Engineer: The target is a LysR family transcriptional regulator from Candidatus Altarchaeota, possibly just one domain of it: MKPRARIWIEDRGKPLFGDGKIALLETIEWFGSMNRAAQEFGMSYLHAQKKIKTLEKRLGVKLVETTVGGKHGGGSKLTGKGRRLIKNYKKFRDEVDAVMQKMWDLLLQRRASPSL

The starting binder is a nanobody: QVQLQESGGGLVQAGSSLRLACAATGSISSINLMGWYRQAPGKQRGMVAIIVKDYFTNYADSVKGRFTISRDNAKNTVYLQMNSLKPEDTATYYCHAVVKLEGSTSSIPDVYWGQGTQVTVSS

The two are predicted to dock like this:
């Protein structure tokens, strides 16, 4: 058995980001393109852009920068703060998962005597 | 370089379950994303479910709560458990993977598609 949870970060009582927005940002970095990342997530470019812009506005920092290259060039990549956000969130997520597993193993499975 | 082998499709009655599997083989350094897309006749190919590394899953609204994607990292295999199938789920289902190849110096990952497996749900 393996414990699972959904986790997200809130600000002023409203969801800010979680696994989904982090995965979208990571995919943007992989492809160097917000449009390509949006396609992988089955959403429109405008929907992906809106999600990222809203996050940037609420954080007060830029996470994605667009490289100007005309009609056939250009793309998107993460800023240094964008990469740091991914790294810090994933470390936070990993530590939470480890604690959940430890608590499950220590408190619940160790009590798997006849009383369960 | 990478091959995606799908299995588990077929013809079933509405309300039935099917489990699709897709194994990725080849010179793979890491798998960034695996997923399932589907295409009905006359429609464009659309996302059904994706799994990003080990931490994030996403589903099309039309299958949410009925379909479950999972991954076996030891086998580089993704599964799609399809419960409560409806005639509207009838389509060719394609495995999809975004991978980094062994020895690649490119920053852009490689994209692969399977041949497709037919799922037909009769009323």
């Amino acid at each position: 058995m393996k414990p699972r949870a959904r986790i997200w970060i809130e600000d002023r009582g409203k969801p800010l980001f979680g696994d989904g927005k982090i995965a979208l940002l990571e995919t943007i970095e992989w492809f160097g393109s917000m449009n390509r990342a949006a396609q992988e997530f089955g959403m429109s470019y405008l929907h992906a852009q809106k999600k990222i812009k809203t996050l940037e506005k609420r954080l007060g920092v830029k996470l994605v920068e667009t490289t100007v290259g005309g009609k056939h060039g250009g793309g998107s990549k993460l800023t240094g703060k964008g990469r740091r956000l991914i790294k810090n969130y994933k470390k936070f997520r990993d530590e939470v998962d480890a604690v959940m597993q430890k608590m499950w193993d220590l408190l619940l499975q160790r009590r798997a005597s006849p009383s369960l | 370089q990478v091959q995606l082998q799908e299995s588990g499709g077929g013809l079933v009655q509405a309300g039935s379950s099917l489990r699709l599997a897709c194994a990725a083989t080849g010179s793979i350094s890491s798998i960034n994303l695996m997923g399932w897309y589907r295409q009905a006749p006359g429609k464009q190919r659309g996302m059904v479910a994706i799994i990003v590394k080990d931490y994030f899953t996403n589903y099309a609204d039309s299958v949410k709560g009925r379909f479950t994607i999972s991954r076996d990292n030891a086998k580089n295999t993704v599964y799609l458990q399809m419960n409560s199938l409806k005639p509207e789920d009838t389509a060719t289902y394609y495995c999809h993977a975004v991978v980094k190849l062994e020895g690649s110096t490119s920053s852009i990952p490689d994209v692969y598609w399977g041949q497709g497996t037919q799922v037909t749900v009769s009323s």

How does it sit?

Analyst: All structures and binding effects here are computed rather than measured, and numbering runs sequentially along each chain. The nanobody covers a mostly helical surface. In CDR2, Ile50, Val52, Tyr55 and Phe56 spread over target Asp19, Gly20, Ala23, Trp30 and Phe41, while Lys53 pairs with target Glu26. Binder Asn32 and Pro109 also meet Trp30, and Val98 and Val111 lie against target Phe31. Binder His96 hydrogen-bonds to target Glu40, and framework Tyr37 to the backbone of target Gln39.

Engineer: What does I50A in CDR2 do?

Analyst: It is expected to hurt badly. Ile50 rests against target Phe41, and with alanine there is no reliable prediction of how the binder sits. A lone methyl group probably cannot reach far enough to cover that ring.

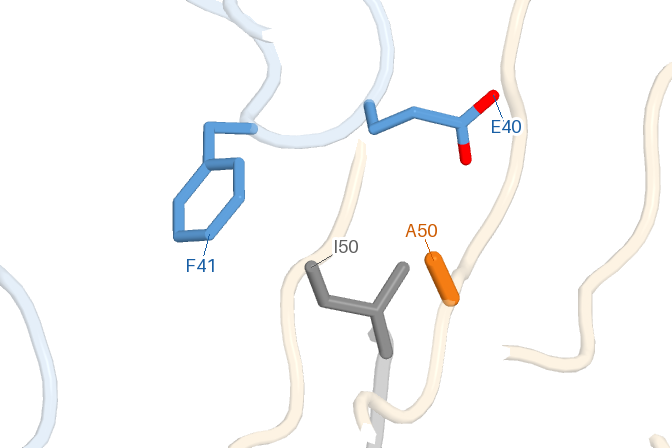
I50A beside target Glu40 and Phe41, with the old side chain gray, the new one orange and target residues blue. Throughout, dashed lines are the polar contacts of just the one model drawn; the text follows the consensus of the predictions, so the two can differ.

Engineer: And F56L, in the same loop?

Analyst: This swap is also expected to hurt a great deal. Phe56 spans target Asp19, Gly20, Ala23 and Phe41, whereas the leucine variant has no dependable placement. Leucine is still hydrophobic, so the flat ring may be what fits over the small glycine and alanine.

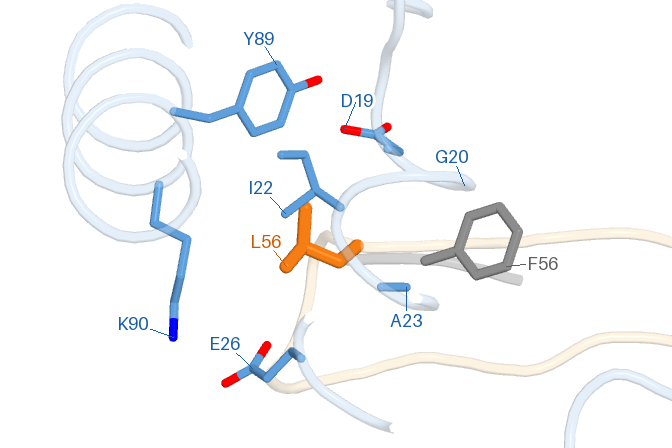
F56L with nearby target residues, including Asp19, Gly20 and Ala23.

Engineer: What about F56T?

Analyst: Threonine is expected to hurt severely. The binding arrangement becomes uncertain, leaving no new contacts to interpret. A short, polar side chain presumably leaves bare much of the patch that Phe56 covers.

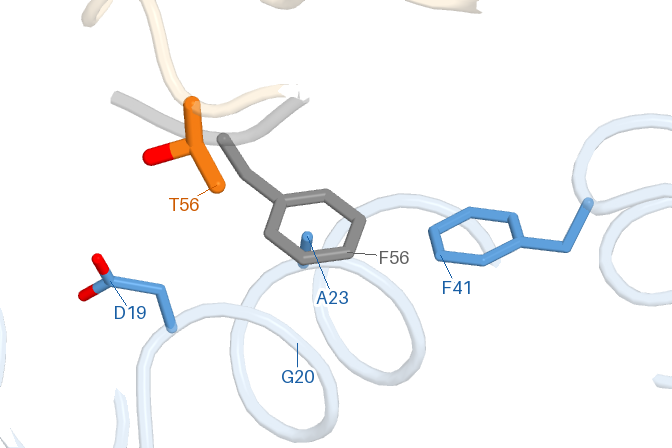
F56T laid onto the earlier design's pose, near target Asp19, Gly20, Ala23 and Phe41.

Engineer: How does V111I in CDR3 fare?

Analyst: It is expected to make little difference, so the starting design remains the current lead. Both side chains lean on target Phe31, and the extra carbon appears to add nothing useful.

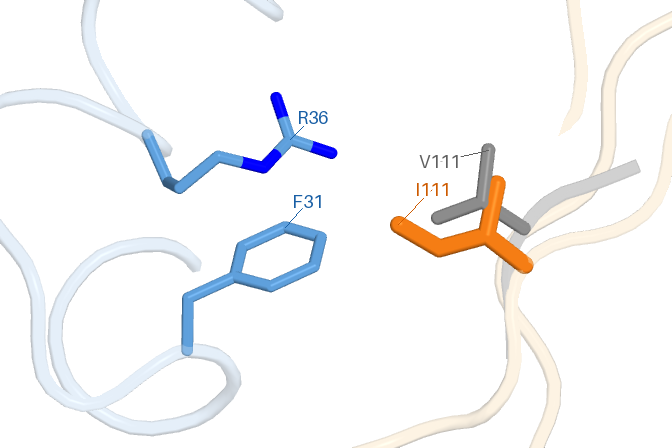
V111I beside target Phe31 and Arg36.

Engineer: What happens with K53E in CDR2?

Analyst: The charge reversal is expected to help, and this variant becomes the current lead. Lys53 forms a salt bridge with target Glu26 but sits near the positive target Lys90. Glu53 does the opposite, bridging to Lys90 while lying near Glu26. Both touch target Trp30. Each has an attraction and a repulsion, so the result suggests that suiting Lys90 matters more here.

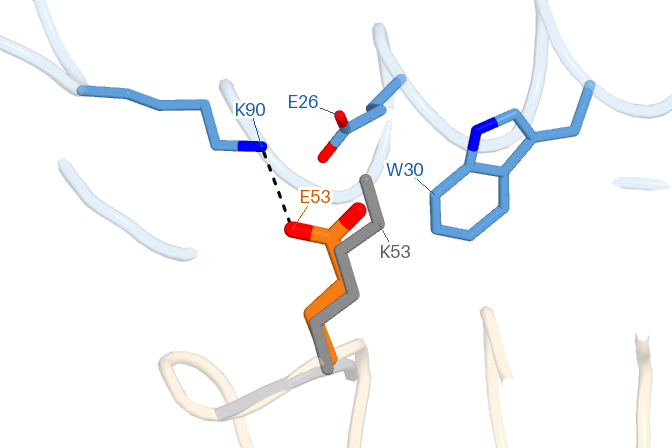
K53E among target Glu26, Trp30 and Lys90.

Engineer: With Glu53 in place, what does I108L in CDR3 do?

Analyst: No real change is expected, and Ile108 stays. Isoleucine only grazes target Trp30, while leucine settles against target Phe31. A new hydrophobic contact does not always bring a predicted gain.

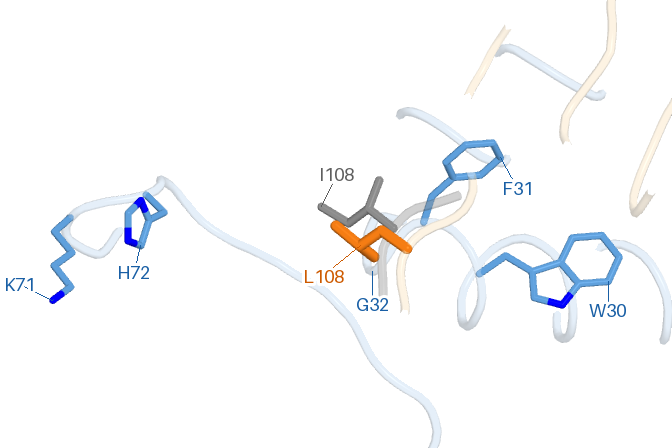
I108L with target residues including Trp30, Phe31 and Gly32.

Engineer: Suppose N32R, E53S, I108R and P109G come together, across all three CDRs.

Analyst: Together they are expected to help, and all four enter the current lead. Arg32 lies against target Trp30, as asparagine does. Ser53 gives up the bridge to target Lys90 but removes the negative charge near target Glu26. Arg108 reaches target Gly32, and Gly109 replaces proline's packing against Trp30 with a hydrogen bond between the backbones.

Elsewhere, binder Ser107 gains a hydrogen bond to target Glu29, and binder Tyr37 meets target Glu40. Glycine's flexibility may let CDR3 settle closer, but no single swap can take the credit.

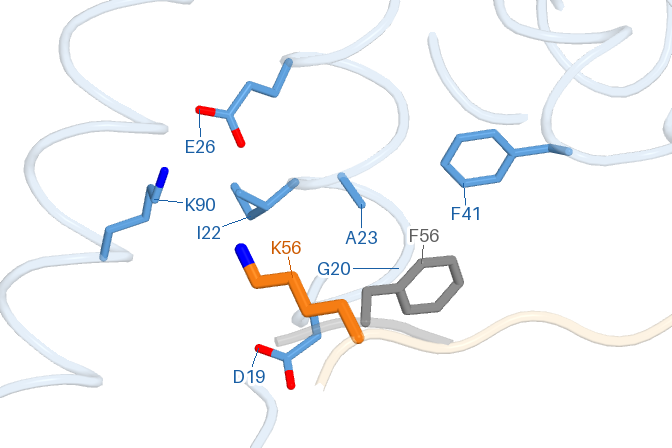
F56K laid onto the earlier design's pose, near target Asp19, Gly20, Ala23 and Phe41.

Engineer: What about F56K, which comes just before that four-swap variant and is made on the design carrying only K53E?

Analyst: It is expected to hurt heavily and is not carried forward. No trustworthy placement emerges, probably because a flexible, charged lysine cannot replace the ring over target Gly20, Ala23 and Phe41, even with Asp19 nearby. The four-swap variant that follows it therefore keeps Phe56.

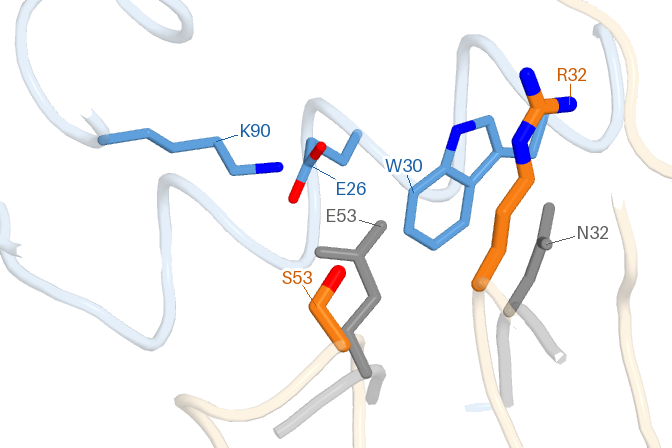
E53S and N32R beside target Glu26, Trp30 and Lys90.

Engineer: On the four-swap lead, how do R32P, S53Y, N58Y and S107N fare together?

Analyst: The set is expected to hurt and is dropped. Pro32 still meets target Trp30, Tyr53 now lies against it, and Asn107 keeps serine's hydrogen bond to target Glu29. In CDR2, Tyr58 contacts target Phe41 but loses the hydrogen bond that Asn58 makes to its backbone. That loss, or proline's constraint on CDR1, could be responsible.

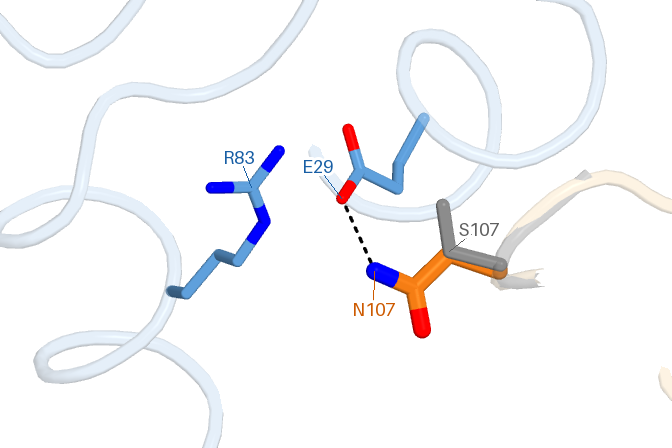
S107N near target Glu29 and Arg83.

Engineer: And R32K, D54Y, Y55H and R108A?

Analyst: This combination is expected to hurt too. Lys32 stays on target Trp30, and Tyr54 engages target Arg4 and Asp97, where Asp54 hardly makes contact. His55 hydrogen-bonds to target Arg93 and Asp97, giving up Tyr55's bonds to target Glu26 and the Ala23 backbone. Ala108 loses target Gly32. Tyr55's bonds may be worth more than their replacements, though the variant does not isolate them.

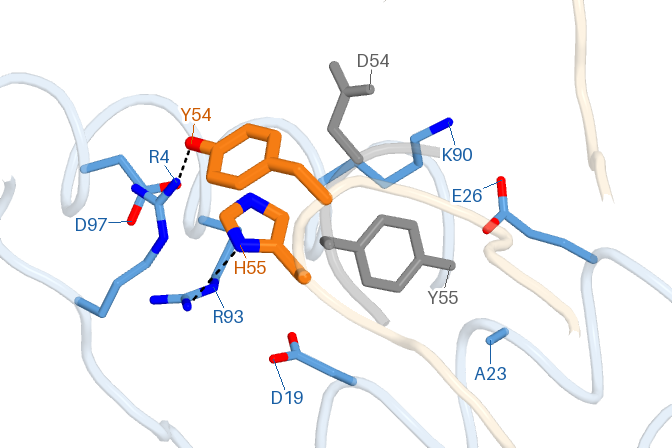
Y55H and D54Y with target residues including Arg4, Glu26, Arg93 and Asp97.

Engineer: What does S53E do on its own?

Analyst: Restoring glutamate is expected to help, and it joins the current lead. Serine only brushes the target, whereas Glu53 lies against target Trp30 and regains the salt bridge to target Lys90, despite nearby Glu26. Binder Tyr55 also picks up target Arg93. The earlier four-swap gain therefore seems to come in spite of E53S.

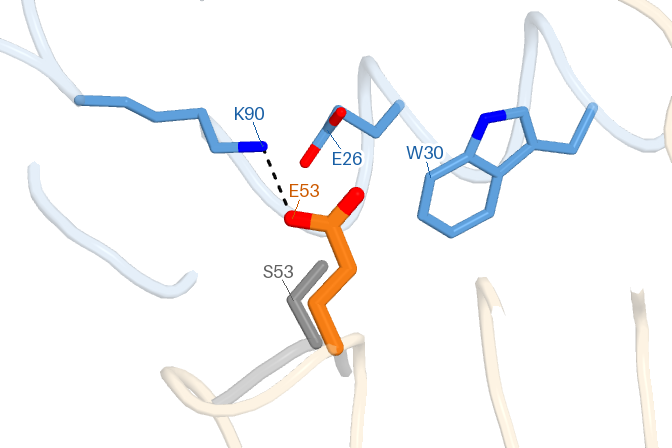
S53E among target Glu26, Trp30 and Lys90.

Engineer: How about L33P in CDR1?

Analyst: Proline there is expected to hurt greatly. Leu33 rests on target Glu40, but Pro33 meets target Trp30 instead. Binder Val52 and Glu53 lose their packing against Trp30, and Tyr55 loses target Arg93. Binder Arg32 gains a bridge to target Glu26 while approaching the like-charged Lys90. Proline probably reshapes CDR1 and disturbs the neighbouring CDR2.

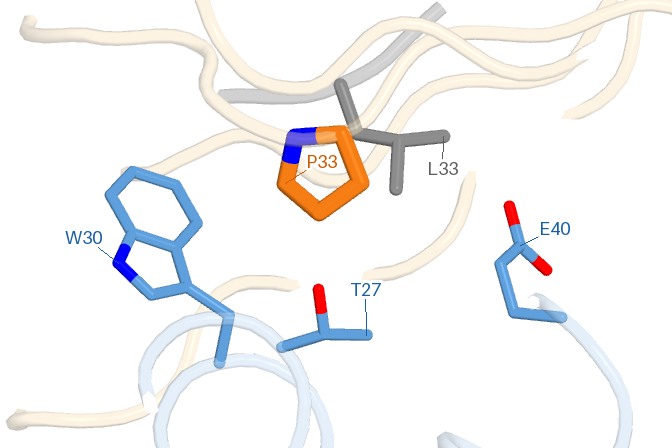
L33P near target Thr27, Trp30 and Glu40.

Engineer: What is the effect of G109R in CDR3?

Analyst: It is expected to hurt. Arginine keeps the backbone hydrogen bond with target Trp30 and adds packing there. However, binder Arg108 loses target Gly32, and Tyr55 loses its bond to the target's Ala23 backbone. Making room for the side chain may shift the binder.

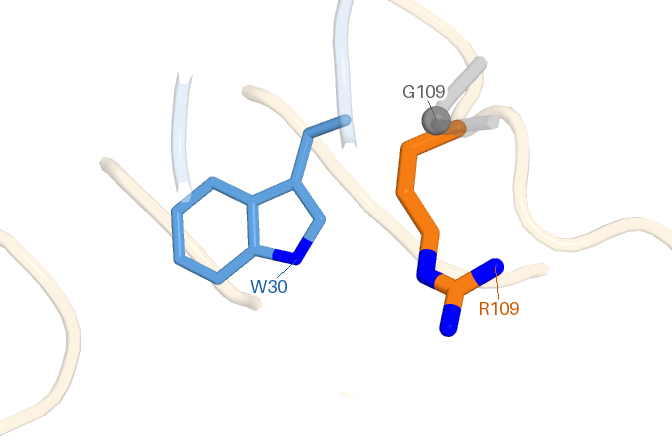
G109R beside target Trp30.

Engineer: And R108K, next door?

Analyst: That swap is expected to be roughly neutral, so arginine stays. Lysine keeps the charge but only skims target Glu29, Trp30 and Gly32, suggesting that arginine's closer fit against Gly32 contributes little.

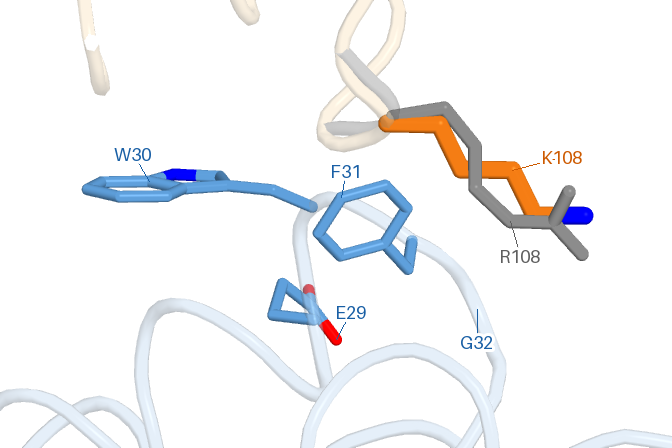
R108K near target Glu29, Trp30, Phe31 and Gly32.

Engineer: What comes of S107K in the same loop?

Analyst: Predicted binding is about the same, and serine stays. Lys107 still touches target Glu29 but loses the hydrogen bond and approaches the positive target Arg83. General attraction to the glutamate may offset those costs, or the position may simply matter little.

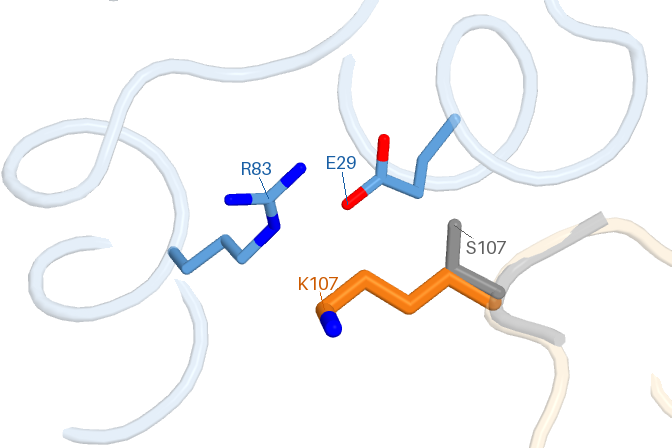
S107K beside target Glu29 and Arg83.

Engineer: How does a variant with L33Y, V52P, S107D and R108E do?

Analyst: It is expected to hurt severely, and its placement is too uncertain to read. In the current lead, Leu33 meets target Glu40, Val52 meets target Ala23 and Trp30, and Ser107 and Arg108 meet target Glu29 and Gly32, respectively. Tyrosine could crowd its site, proline could distort CDR2, and the new acids could repel Glu29, but these effects cannot be separated.

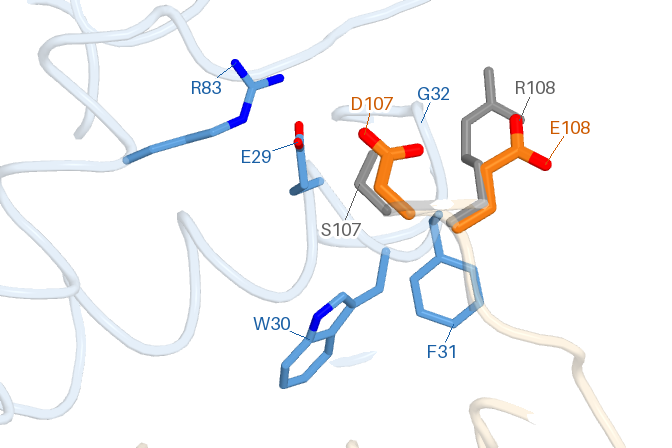
R108E and S107D laid onto the earlier design's pose, near target residues including Glu29, Gly32 and Arg83.

Engineer: What about R108L?

Analyst: It is expected to neither help nor hurt appreciably, so the current lead stands. Leucine trades arginine's packing against target Gly32 for glancing contact from Glu29 through Gly32. A positive charge seems unnecessary here.

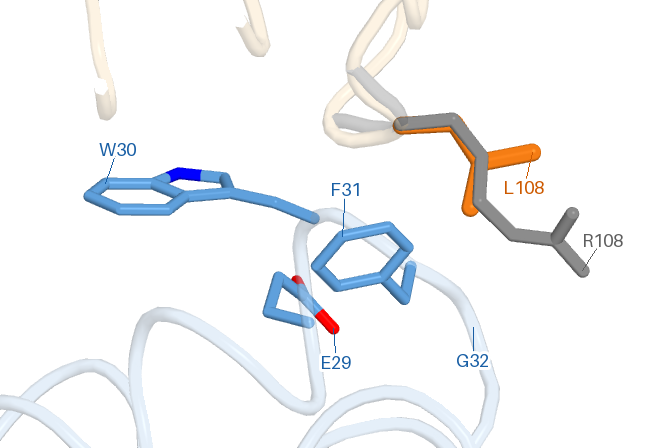
R108L near target Glu29, Trp30, Phe31 and Gly32.

Engineer: Which design is best overall?

Analyst: The one carrying N32R, K53E, I108R and P109G. It is predicted to bind far better than the start, with a confidently modelled interface: QVQLQESGGGLVQAGSSLRLACAATGSISSIRLMGWYRQAPGKQRGMVAIIVEDYFTNYADSVKGRFTISRDNAKNTVYLQMNSLKPEDTATYYCHAVVKLEGSTSSRGDVYWGQGTQVTVSS

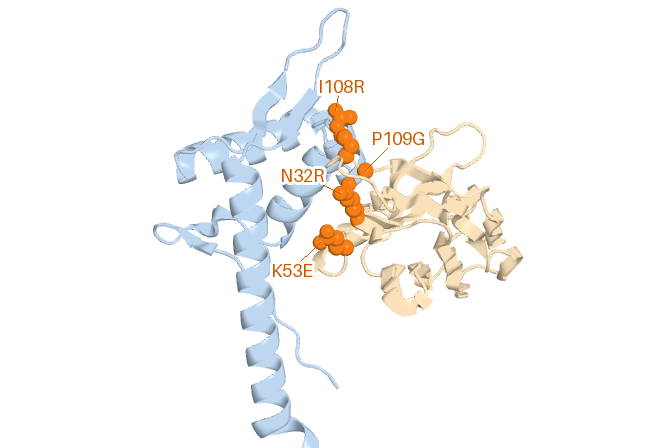
The whole final complex, with the target pale blue, the binder pale orange and side chains that differ from the start as orange spheres.

Engineer: What does this target want from a binder?

Analyst: The predictions favor an interface built around CDR2. That means a substantial hydrophobic side chain like Ile50 against target Phe41, the aromatic Phe56 over target Gly20 and Ala23, and Glu53 paired with target Lys90. Val52 and the hydrogen-bonding Tyr55 and Asn58 look worth keeping, though that evidence comes from combined swaps.

In the other loops, they favor Leu33 against target Glu40 and a small, flexible Gly109 bonded to the backbone of target Trp30. Binder positions 107, 108 and 111 tolerate the single swaps tried. The changes to avoid are shrinking Ile50, removing the ring at 56, putting proline at 33 and adding arginine's bulk at 109.